A phenylalanine on a short, serine-rich helix was the most distinctive residue of this site, which also took in a methionine, neighbouring lysines and a nearby strand. The target was an Hflx-type G domain-containing protein from a Candidatus Bathyarchaeota archaeon, possibly a single domain of it, and the binder was a 120-residue nanobody.

Target sequence: MKLSSTLEETIYSDLILLVVDVSEPLNVIQRKLSVCLQTIERIGAAGIPIITALNKIDLLTEKEAYQKLESLKDATPKPVPISALYKTNFDALKNEILKILNNYVRAAITLPLNSETMSFISSLFKKTYIQTIKYANNEAHIILEAIPWFAEKVKNHVEKLDGEFEKL

Starting nanobody: QVQLVETGGGLVQAGGSLRLSCAASGNTFSIEMMGWFRQAPGKQRELVAAIFDNGVILYADSVKGRFTISRDNTKGSVYLQMNSLKPEDTAVYYCAAVAEDEFGDLTMYWGRGTQVTVSS

Co-folded model of the target and the binder:
């Protein structure tokens, strides 16, 4: 799915890879990132981990690259400088991808169905990827995958709704 | 803020069929889920079937293979085709929708219900 006409991005069920041209001025980069991250949240993909490939690092001096990286580290998740032309730093990018995949939490959730829990489930479809959902014994049974901090937010909400949350 | 109106309930013999319809009005573009619950006398209201905006469908085990939920191309209308009806399907059937309230929060809305009675 393409989220922005100004940035190249790819969405997979487990990971979003943003590709950014860092040869552009810093303020342009930051504005494009802000719009893209806002769009990801709007389409309900905010719970998917994001890696940002800062491409075309070969067009910058070492000083320019480090200054832009320092300025962007809080503006976007997991920034990794690369050059796709020369395959620079591709091992670092692959390693960040593997870290995220190993950190994925798979959880089973059980909720009684009522107005509050159905509204919560509907919000999860907007904000996350539910792997399965079934209704049995007057309860919804959900399996989802998420990164640990988001899984913890889900766990806390499930417990407030008198449900059960179990890491798998 | 949505309002829901059910039609199609009634009396039917075991083995027969009924088709329930529900029309939503108001802020129908915010609907994230529509579905059907039922409540028999002395029992808790239970989910029968639901269809989410992304196309996911849930059925209670007791109705799988006999009931089919469907919707129009536009948001705001949902149907329940009930085949091979059994006396234990006797209940008041409620249309339900999850949609935004006046503050923008997702909330469940209920219809007034329609009686389905299945005689043996």
């Amino acid at each position: 799915m393409k989220l922005s006409s100004t940035l190249e991005e790819t969405i997979y069920s487990d990971l979003i890879l943003l590709v950014v041209d860092v040869s552009e001025p810093l303020n342009v980069i930051q504005r494009k990132l802000s719009v893209c991250l806002q769009t990801i949240e709007r389409i309900g993909a905010a719970g998917i981990p994001i890696i940002t490939a800062l491409n075309k690092i070969d067009l910058l001096t070492e000083k320019e690259a480090y200054q832009k990286l320092e300025s962007l580290k809080d503006a976007t998740p997991k920034p990794v400088p690369i050059s796709a032309l020369y395959k620079t730093n591709f091992d670092a990018l692959k390693n960040e991808i593997l870290k995220i995949l190993n950190n994925y939490v798979r959880a089973a959730i059980t909720l009684p169905l009522n107005s509050e829990t159905m509204s919560f489930i509907s919000s999860l479809f907007k904000k996350t990827y539910i792997q399965t959902i079934k209704y049995a014994n007057n309860e919804a049974h959900i399996i989802l995958e998420a990164i640990p901090w988001f899984a913890e937010k889900v766990k806390n909400h499930v417990e407030k709704l008198d449900g059960e949350f179990e890491k798998l | 803020q949505v309002q829901l109106v059910e039609t199609g309930g009634g009396l039917v013999q075991a083995g027969g069929s009924l088709r329930l319809s529900c029309a939503a009005s108001g802020n129908t573009f915010s609907i994230e889920m529509m579905g059907w619950f039922r409540q028999a006398p002395g029992k808790q209201r239970e989910l029968v079937a639901a269809i989410f905006d992304n196309g996911v469908i849930l059925y209670a085990d007791s109705v799988k293979g006999r009931f089919t939920i469907s919707r129009d191309n536009t948001k705001g209308s949902v149907y329940l085709q009930m085949n091979s009806l059994k006396p234990e399907d006797t209940a008041v059937y409620y249309c339900a929708a999850v949609a935004e309230d006046e503050f923008g929060d997702l909330t469940m809305y209920w219809g007034r219900g329609t009686q389905v009675t299945v005689s043996s």

All structures and binding effects described here were computed, not measured. Numbering runs sequentially along each chain and follows no antibody scheme.

At the start, the binder's CDR2 gathered around that phenylalanine, target Phe125. CDR3 lay along the target from Ser115 to Ser123, CDR1 reached Met118 and Lys126, and the binder's framework Leu47 met target Tyr135.

## Variant 1: E32R+L106F+M108K

Binder Glu32 formed a salt bridge with target Lys126, Leu106 touched target Ser122 and Ser123, and Met108 lay against target Ser115 and Met118. Replacing all three reduced predicted binding. The variant could not be placed reliably on the target. An arginine facing Lys126 may have turned attraction into repulsion, but the mutations were not separated.

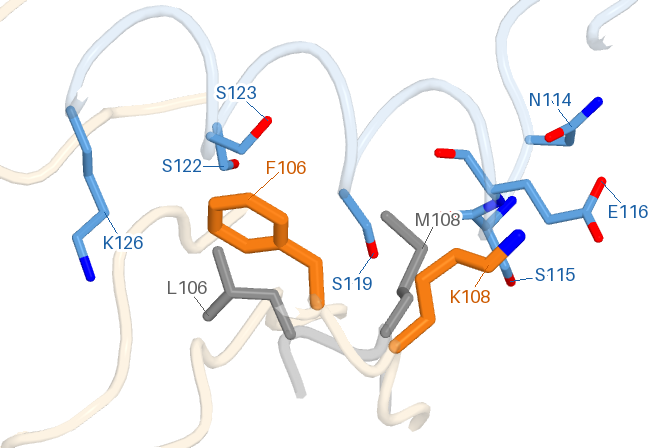
L106F+M108K overlaid on the earlier pose near target Ser115, Ser119 and Ser123, with old side chains gray, new ones orange and target residues blue. Dashes in these pictures mark polar contacts in a single prediction; the text goes by what most predictions agree on, which may be fewer bonds.

## Variant 2: F52L+L58P

In CDR2, Phe52 rested on target Ile121, Ser122 and Phe125, and Leu58 on target Ile133. The double mutant was a poorer predicted binder, so the starting sequence remained the working design. No dependable complex emerged. Leucine offers less surface than a phenyl ring, and proline can disrupt a strand, so either could have been responsible.

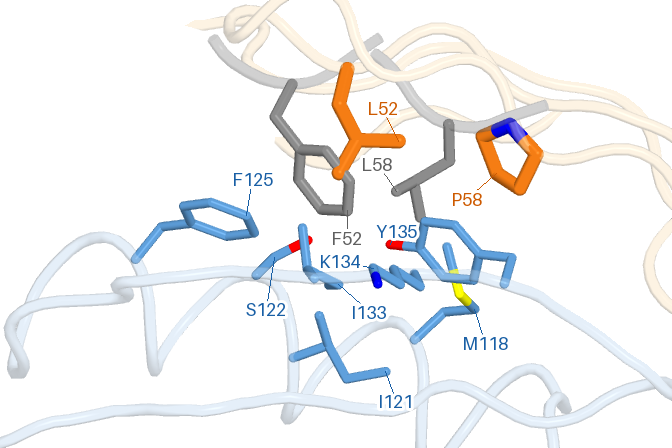
F52L+L58P with target Ile121, Ser122, Phe125 and Ile133.

## Variant 3: D105N+L106F+M108K

Binder Asp105 had no lasting contact with the target, while Leu106 met target Ser122 and Ser123, and Met108 met target Ser115 and Met118. Predicted binding improved, and this became the working design.

Phe106 spread across target Ser119, Ser122, Ser123 and Lys126, with a hydrogen bond from its backbone to Ser119. Lys108 bonded to the backbone of target Ser115 and stayed against Met118. In the framework, Phe37 now touched target Asn114 and Met118, and Asp61 hydrogen-bonded to the backbone of target Asn137. Broader coverage probably helped, though no single mutation could be credited. Since variant 1 shared L106F+M108K, E32R was its likely problem, unless D105N mattered indirectly.

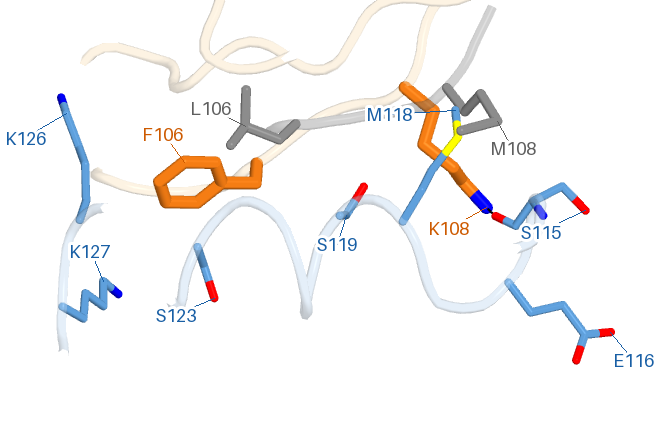
L106F+M108K with target Ser115, Met118, Ser119, Ser123 and Lys126.

## Variant 4: F52Y

This mutation added a hydroxyl to binder Phe52, the ring seated against target Ile121, Ser122 and Phe125. By the model, the variant was far less likely to bind, and it was dropped. Its position on the target was uncertain. The largely nonpolar surroundings may have lacked room for the hydroxyl, or failed to repay the cost of stripping away its water.

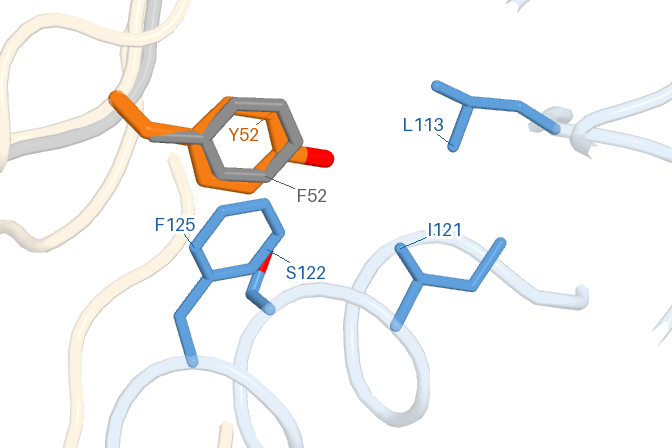
F52Y overlaid on the earlier pose, with target Leu113, Ile121, Ser122 and Phe125.

## Variant 5: N54P

Asn54 in CDR2 leaned on target Phe125. With proline there, the nanobody was predicted to bind more tightly, and the mutation was kept. Pro54 held the same contact, and binder Phe52 additionally reached target Leu113. Proline's nonpolar ring suits an aromatic face, and its restricted backbone may also have steadied the loop.

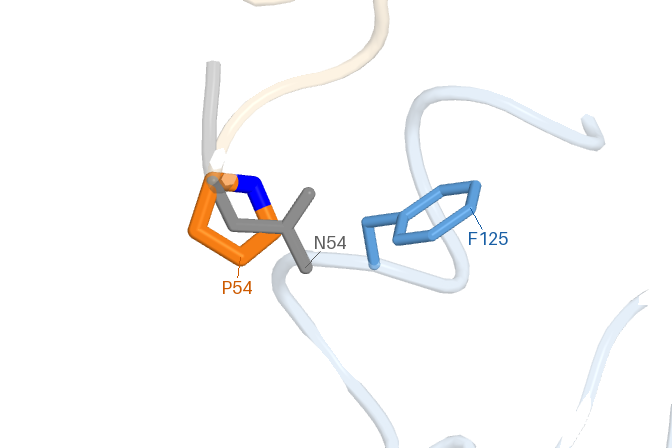
N54P beside target Phe125.

## Variant 6: V56A+V98F+F106M

Binder Val56 touched target Phe125, Val98 sat against target Met118, Ser119 and Ser122, and Phe106 ran along the target helix from Ser119 to Lys127. Predicted binding was greatly reduced, and none of the mutations was retained. Without a trustworthy structure, lost surface at 56, crowding at 98 and loss of the ring at 106 all remained plausible causes.

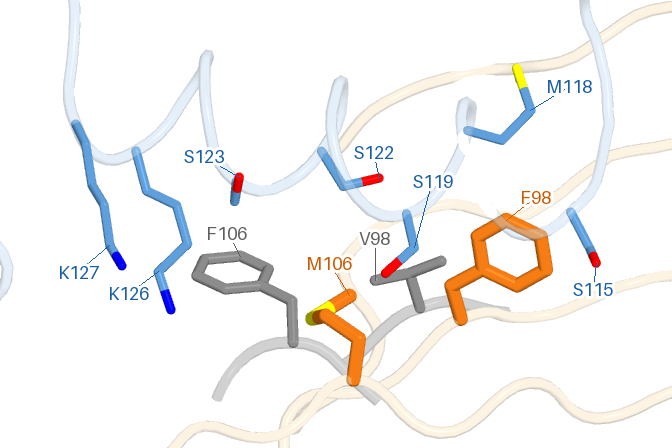
V98F+F106M with target Met118, Ser119, Ser122, Ser123 and Lys126.

## Variant 7: F52Y+Y59I

Binder Phe52 by now contacted target Leu113, Ile121, Ser122 and Phe125, whereas Tyr59 only grazed target Tyr135. The pair made a much poorer predicted binder and was set aside.

Tyr52 hydrogen-bonded to the backbone of target Met118 but lost Leu113, and Ile59 stayed peripheral. Binder Met33, Phe37 and Lys108 gained contacts, while Phe106 lost both its hydrogen bond and its packing with target Ser119. Together with variant 4, this suggested that tyrosine fitted poorly at 52 even when its hydroxyl found a partner.

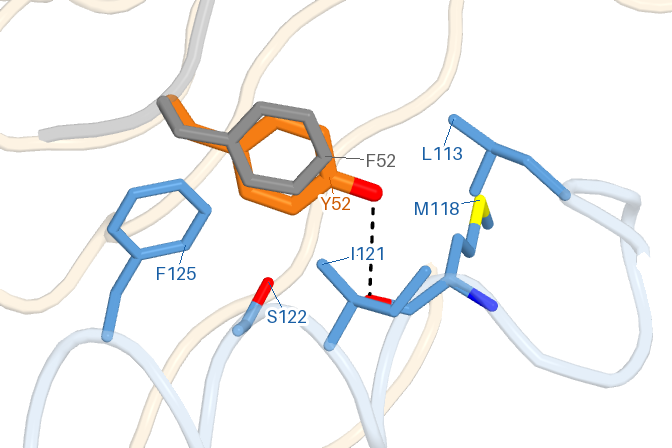
F52Y with target Leu113, Met118, Ile121, Ser122 and Phe125.

## Variant 8: M33Q+L58I+A96I

Binder Met33 brushed target Met118 and Ser122, Leu58 lay on target Ile133 and Tyr135, and Ala96 touched target Met118. The variant was predicted to bind far more weakly and went no further. No reliable binding geometry was found. Added bulk or polarity around Met118 may have been to blame, as may the altered branching against the target strand.

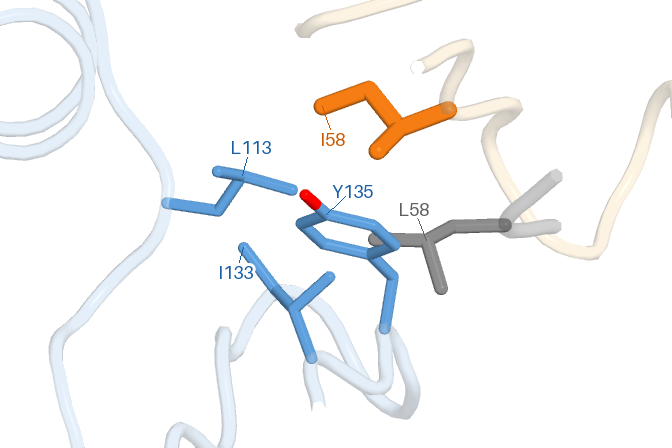
L58I with target Leu113, Ile133 and Tyr135.

## Variant 9: E100R

Glu100 in CDR3 formed a salt bridge with target Lys126. Reversing its charge sharply reduced predicted binding, so the glutamate stayed. Although the complex could not be modelled with confidence, the likely cause was a lost ion pair and a new positive charge beside target Lys126 and Lys127, echoing the suspicion about E32R.

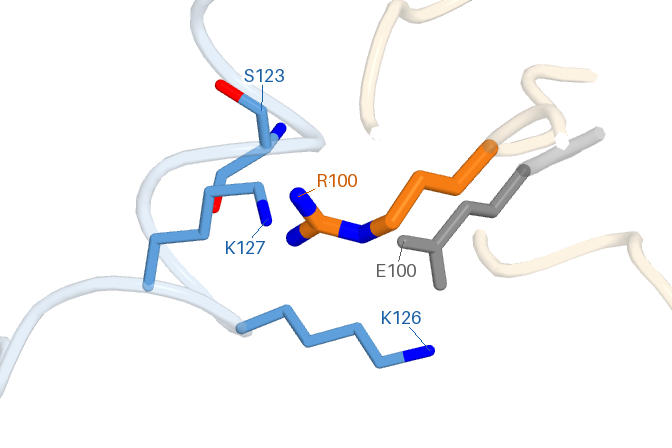
E100R overlaid on the earlier pose, with target Ser123, Lys126 and Lys127.

## Variant 10: T107P

Thr107 in CDR3 made only glancing contact with target Ser119. The proline variant was a better predicted binder and became the working design. Pro107 remained just as marginal, and binder Phe106 lost its contact with target Ser122, so the contacts did not explain the gain. Proline may have stiffened the backbone between Phe106 and Lys108.

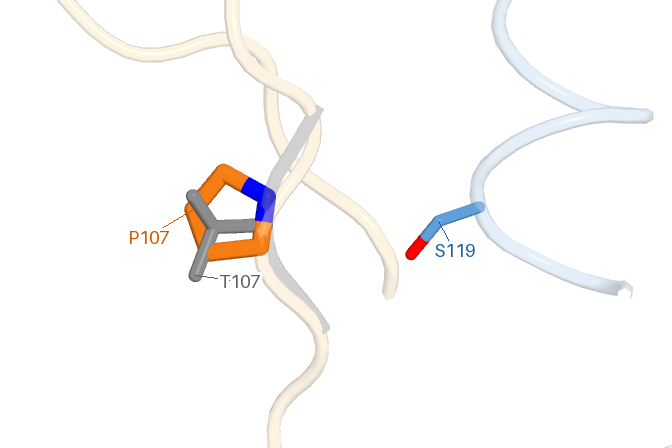
T107P beside target Ser119.

## Variant 11: Y59F+A99L

Binder Tyr59 skimmed target Tyr135, and Ala99 in CDR3 had no consistent partner on the target. By the model, this variant was more likely to bind, and both mutations were carried forward. Neither new side chain added a contact, but Phe106 regained target Ser122 and Lys108 formed a further hydrogen bond to target Ser115. The benefit was probably indirect and could have come from either mutation.

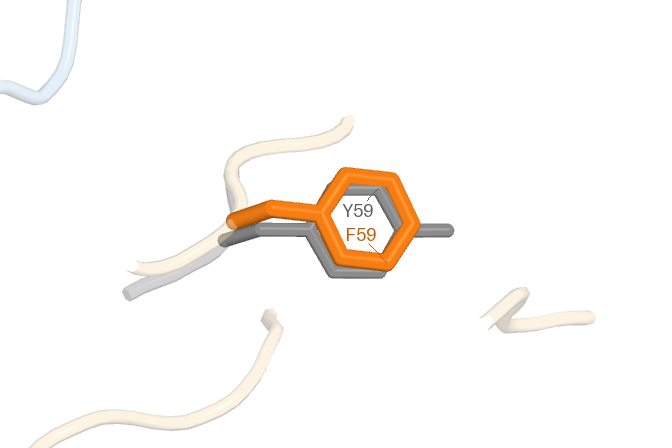
Y59F, with no target residue near enough to be drawn.

## Variant 12: V98D+F103Q

In CDR3, Val98 nestled against target Met118, Ser119 and Ser122, while Phe103 lightly touched target Tyr12. Predicted binding fell steeply, and the working design stood. The variant had no well-defined placement. Burying a carboxylate beside Met118 seemed the likelier cost, though F103Q could have contributed.

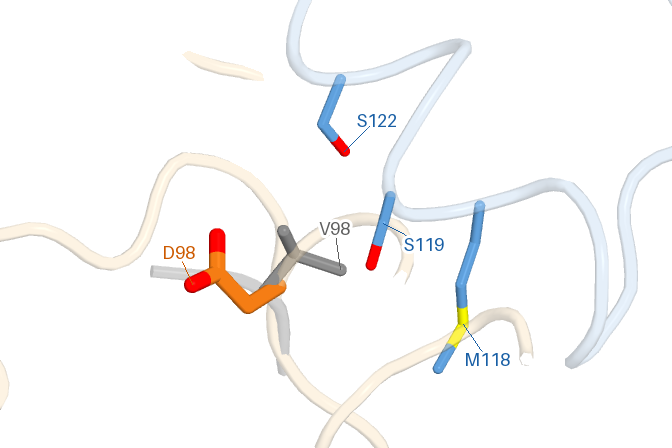
V98D overlaid on the earlier pose, with target Met118, Ser119 and Ser122.

## Variant 13: V98K

Here binder Val98 was changed alone, at the same spot against target Met118, Ser119 and Ser122. Lysine gave a far poorer predicted binder and was not kept. Again there was no credible complex to inspect. Aromatic, acidic and basic replacements had all accompanied large losses, suggesting a snug space for a small nonpolar residue, although only lysine was tested in isolation.

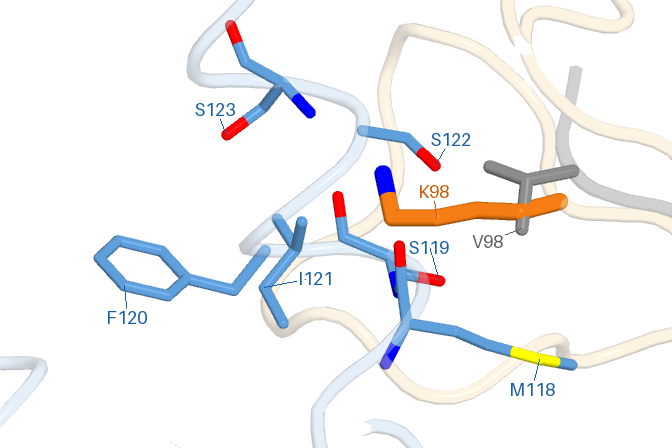
V98K overlaid on the earlier pose, with the target helix from Met118 to Ser123.

## Variant 14: P54F

Binder Pro54 rested against target Phe125. With phenylalanine in its place, the nanobody was predicted to bind much more weakly, and proline was retained. Phe54 found no stable contact, and binder Lys108 lost its added hydrogen bond to target Ser115. A compact residue that shaped the turn apparently served better than a large aromatic ring.

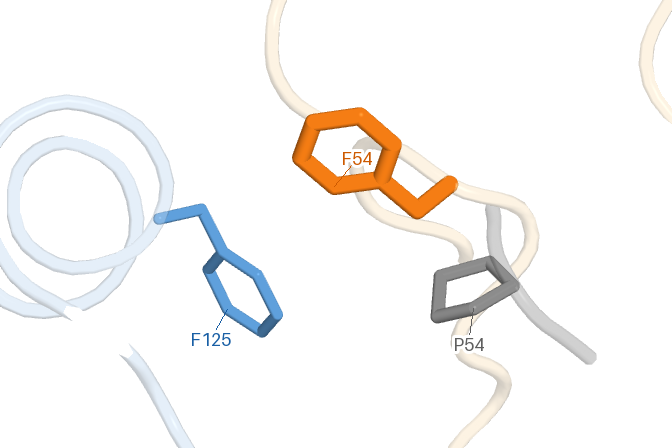
P54F with target Phe125.

## Variant 15: M33Q+F52Q+Y109G

Binder Met33 touched target Met118, Phe52 sat among target Leu113, Ile121, Ser122 and Phe125, and Tyr109 made no persistent contact. The model rated this variant far less likely to bind, and it was discarded. Its pose was unresolved. The glutamines put polar amides against hydrophobic surface, and glycine may have loosened CDR3, but their effects could not be told apart.

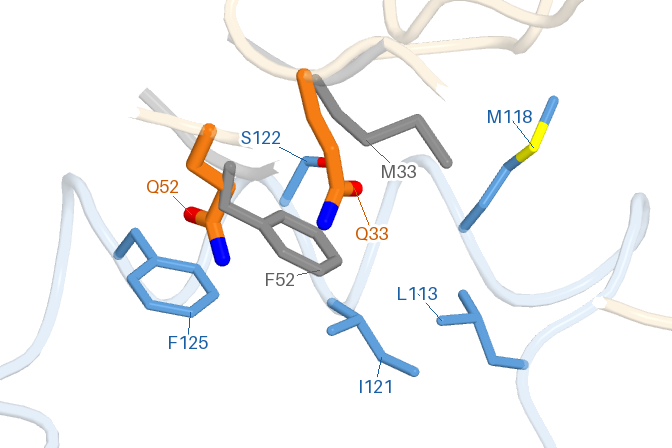
M33Q+F52Q overlaid on the earlier pose, with target Leu113, Met118, Ile121 and Phe125.

## Variant 16: G104A

Gly104 in CDR3 came only fleetingly into contact with target Lys127. Adding a methyl group greatly reduced predicted binding, so glycine stayed. No convincing complex was obtained, and so slight a contact did not account for the loss. The loop may have needed a backbone conformation that glycine adopts more easily than alanine.

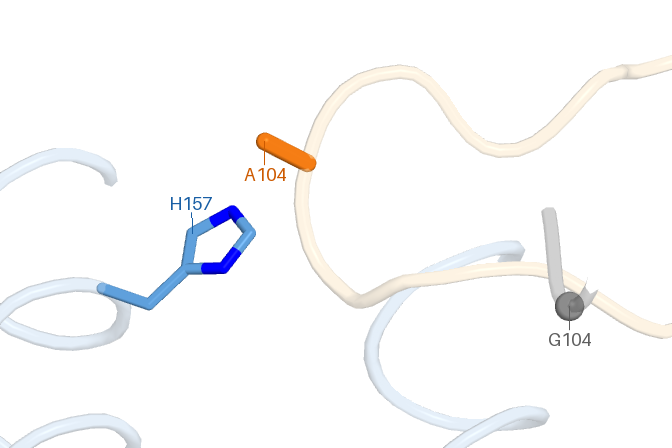
G104A overlaid on the earlier pose, with target His157.

## Variant 17: F59P+F103H

Both binder residues lay at the rim, Phe59 just reaching target Tyr135 and Phe103 just reaching target Tyr12. The result was a much poorer predicted binder, which was not adopted. Pro59 still grazed Tyr135, His103 had no regular contact, and Lys108 lost its added hydrogen bond to target Ser115. These small shifts explained little, though proline may have distorted the strand carrying binder Leu58.

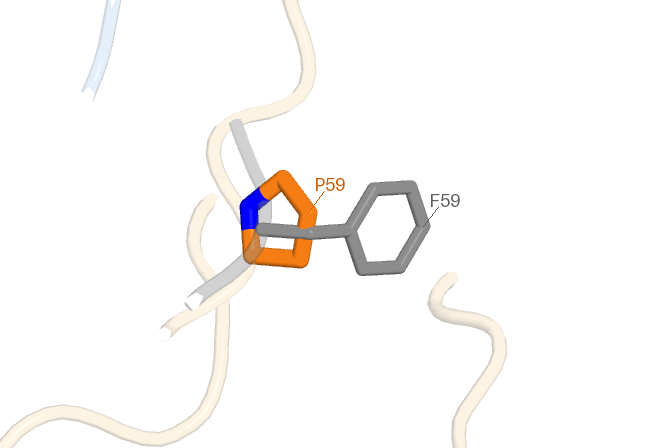
F59P, with no target residue close enough to show.

## Variant 18: F106Y

Binder Phe106 covered target Ser119, Ser122, Ser123 and Lys126, with its backbone bonded to Ser119. Predicted binding was essentially unchanged by tyrosine, and the working design kept phenylalanine. Tyr106 preserved the hydrogen bond and the contacts with Ser119 and Ser123, but not those with Ser122 and Lys126. This polar stretch of helix probably accommodated a hydroxyl more readily than the patch facing position 52.

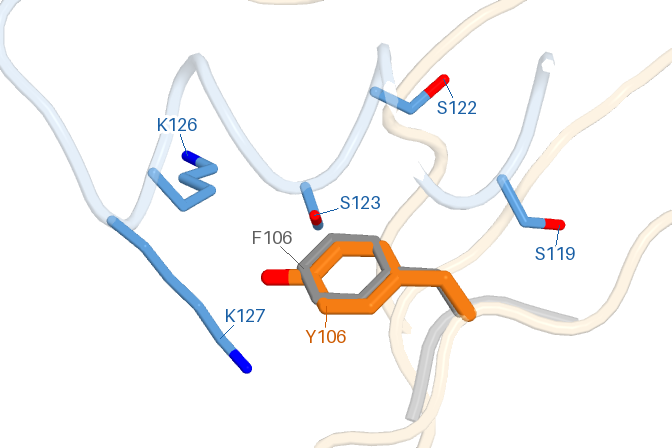
F106Y with target Ser119, Ser122, Ser123, Lys126 and Lys127.

## The final design

The best design was variant 11, carrying N54P+Y59F+A99L+D105N+L106F+T107P+M108K. It was a far better predicted binder than the start, with a moderately confident modelled interface.

Final sequence: QVQLVETGGGLVQAGGSLRLSCAASGNTFSIEMMGWFRQAPGKQRELVAAIFDPGVILFADSVKGRFTISRDNTKGSVYLQMNSLKPEDTAVYYCAAVLEDEFGNFPKYWGRGTQVTVSS

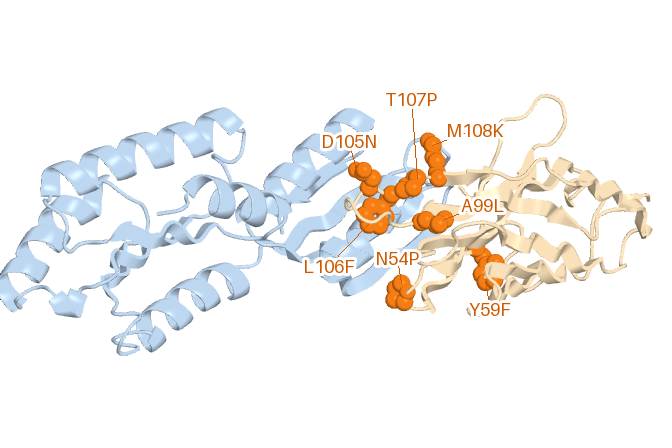
The whole final complex, with the target pale blue, the binder pale orange and side chains that differ from the start as orange spheres.

## What the target wanted

The predictions favored nonpolar cover for target Leu113, Ile121 and Phe125, supplied by binder Phe52 with compact Pro54 and Val56 beside it. Binder Leu47 and Leu58 extended that cover onto the strand bearing target Ile133 and Tyr135, while framework Asp61 and Lys64 hydrogen-bonded to the backbones of target Asn137 and Tyr135, respectively.

Around target Met118, the favored arrangement had small nonpolar binder residues at 96 and 98, together with Met33, Phe37 and Trp110. It also included a lysine at 108 bonding to target Ser115, phenylalanine or tyrosine at 106 along the helix serines, and glutamates at 32 and 100 facing target Lys126. Loop shape appeared to matter too, with proline preferred at 54 and 107 and glycine at 104.

The predictions argued against positive charge opposite target Lys126, replacing binder Phe52 even with tyrosine, charge or bulk at 98, and a large ring at 54. Proline at 58 or 59 and glutamine at 33 also looked best avoided, although that evidence, like that against Arg32, Asp98 and Phe98, came only from combined mutations.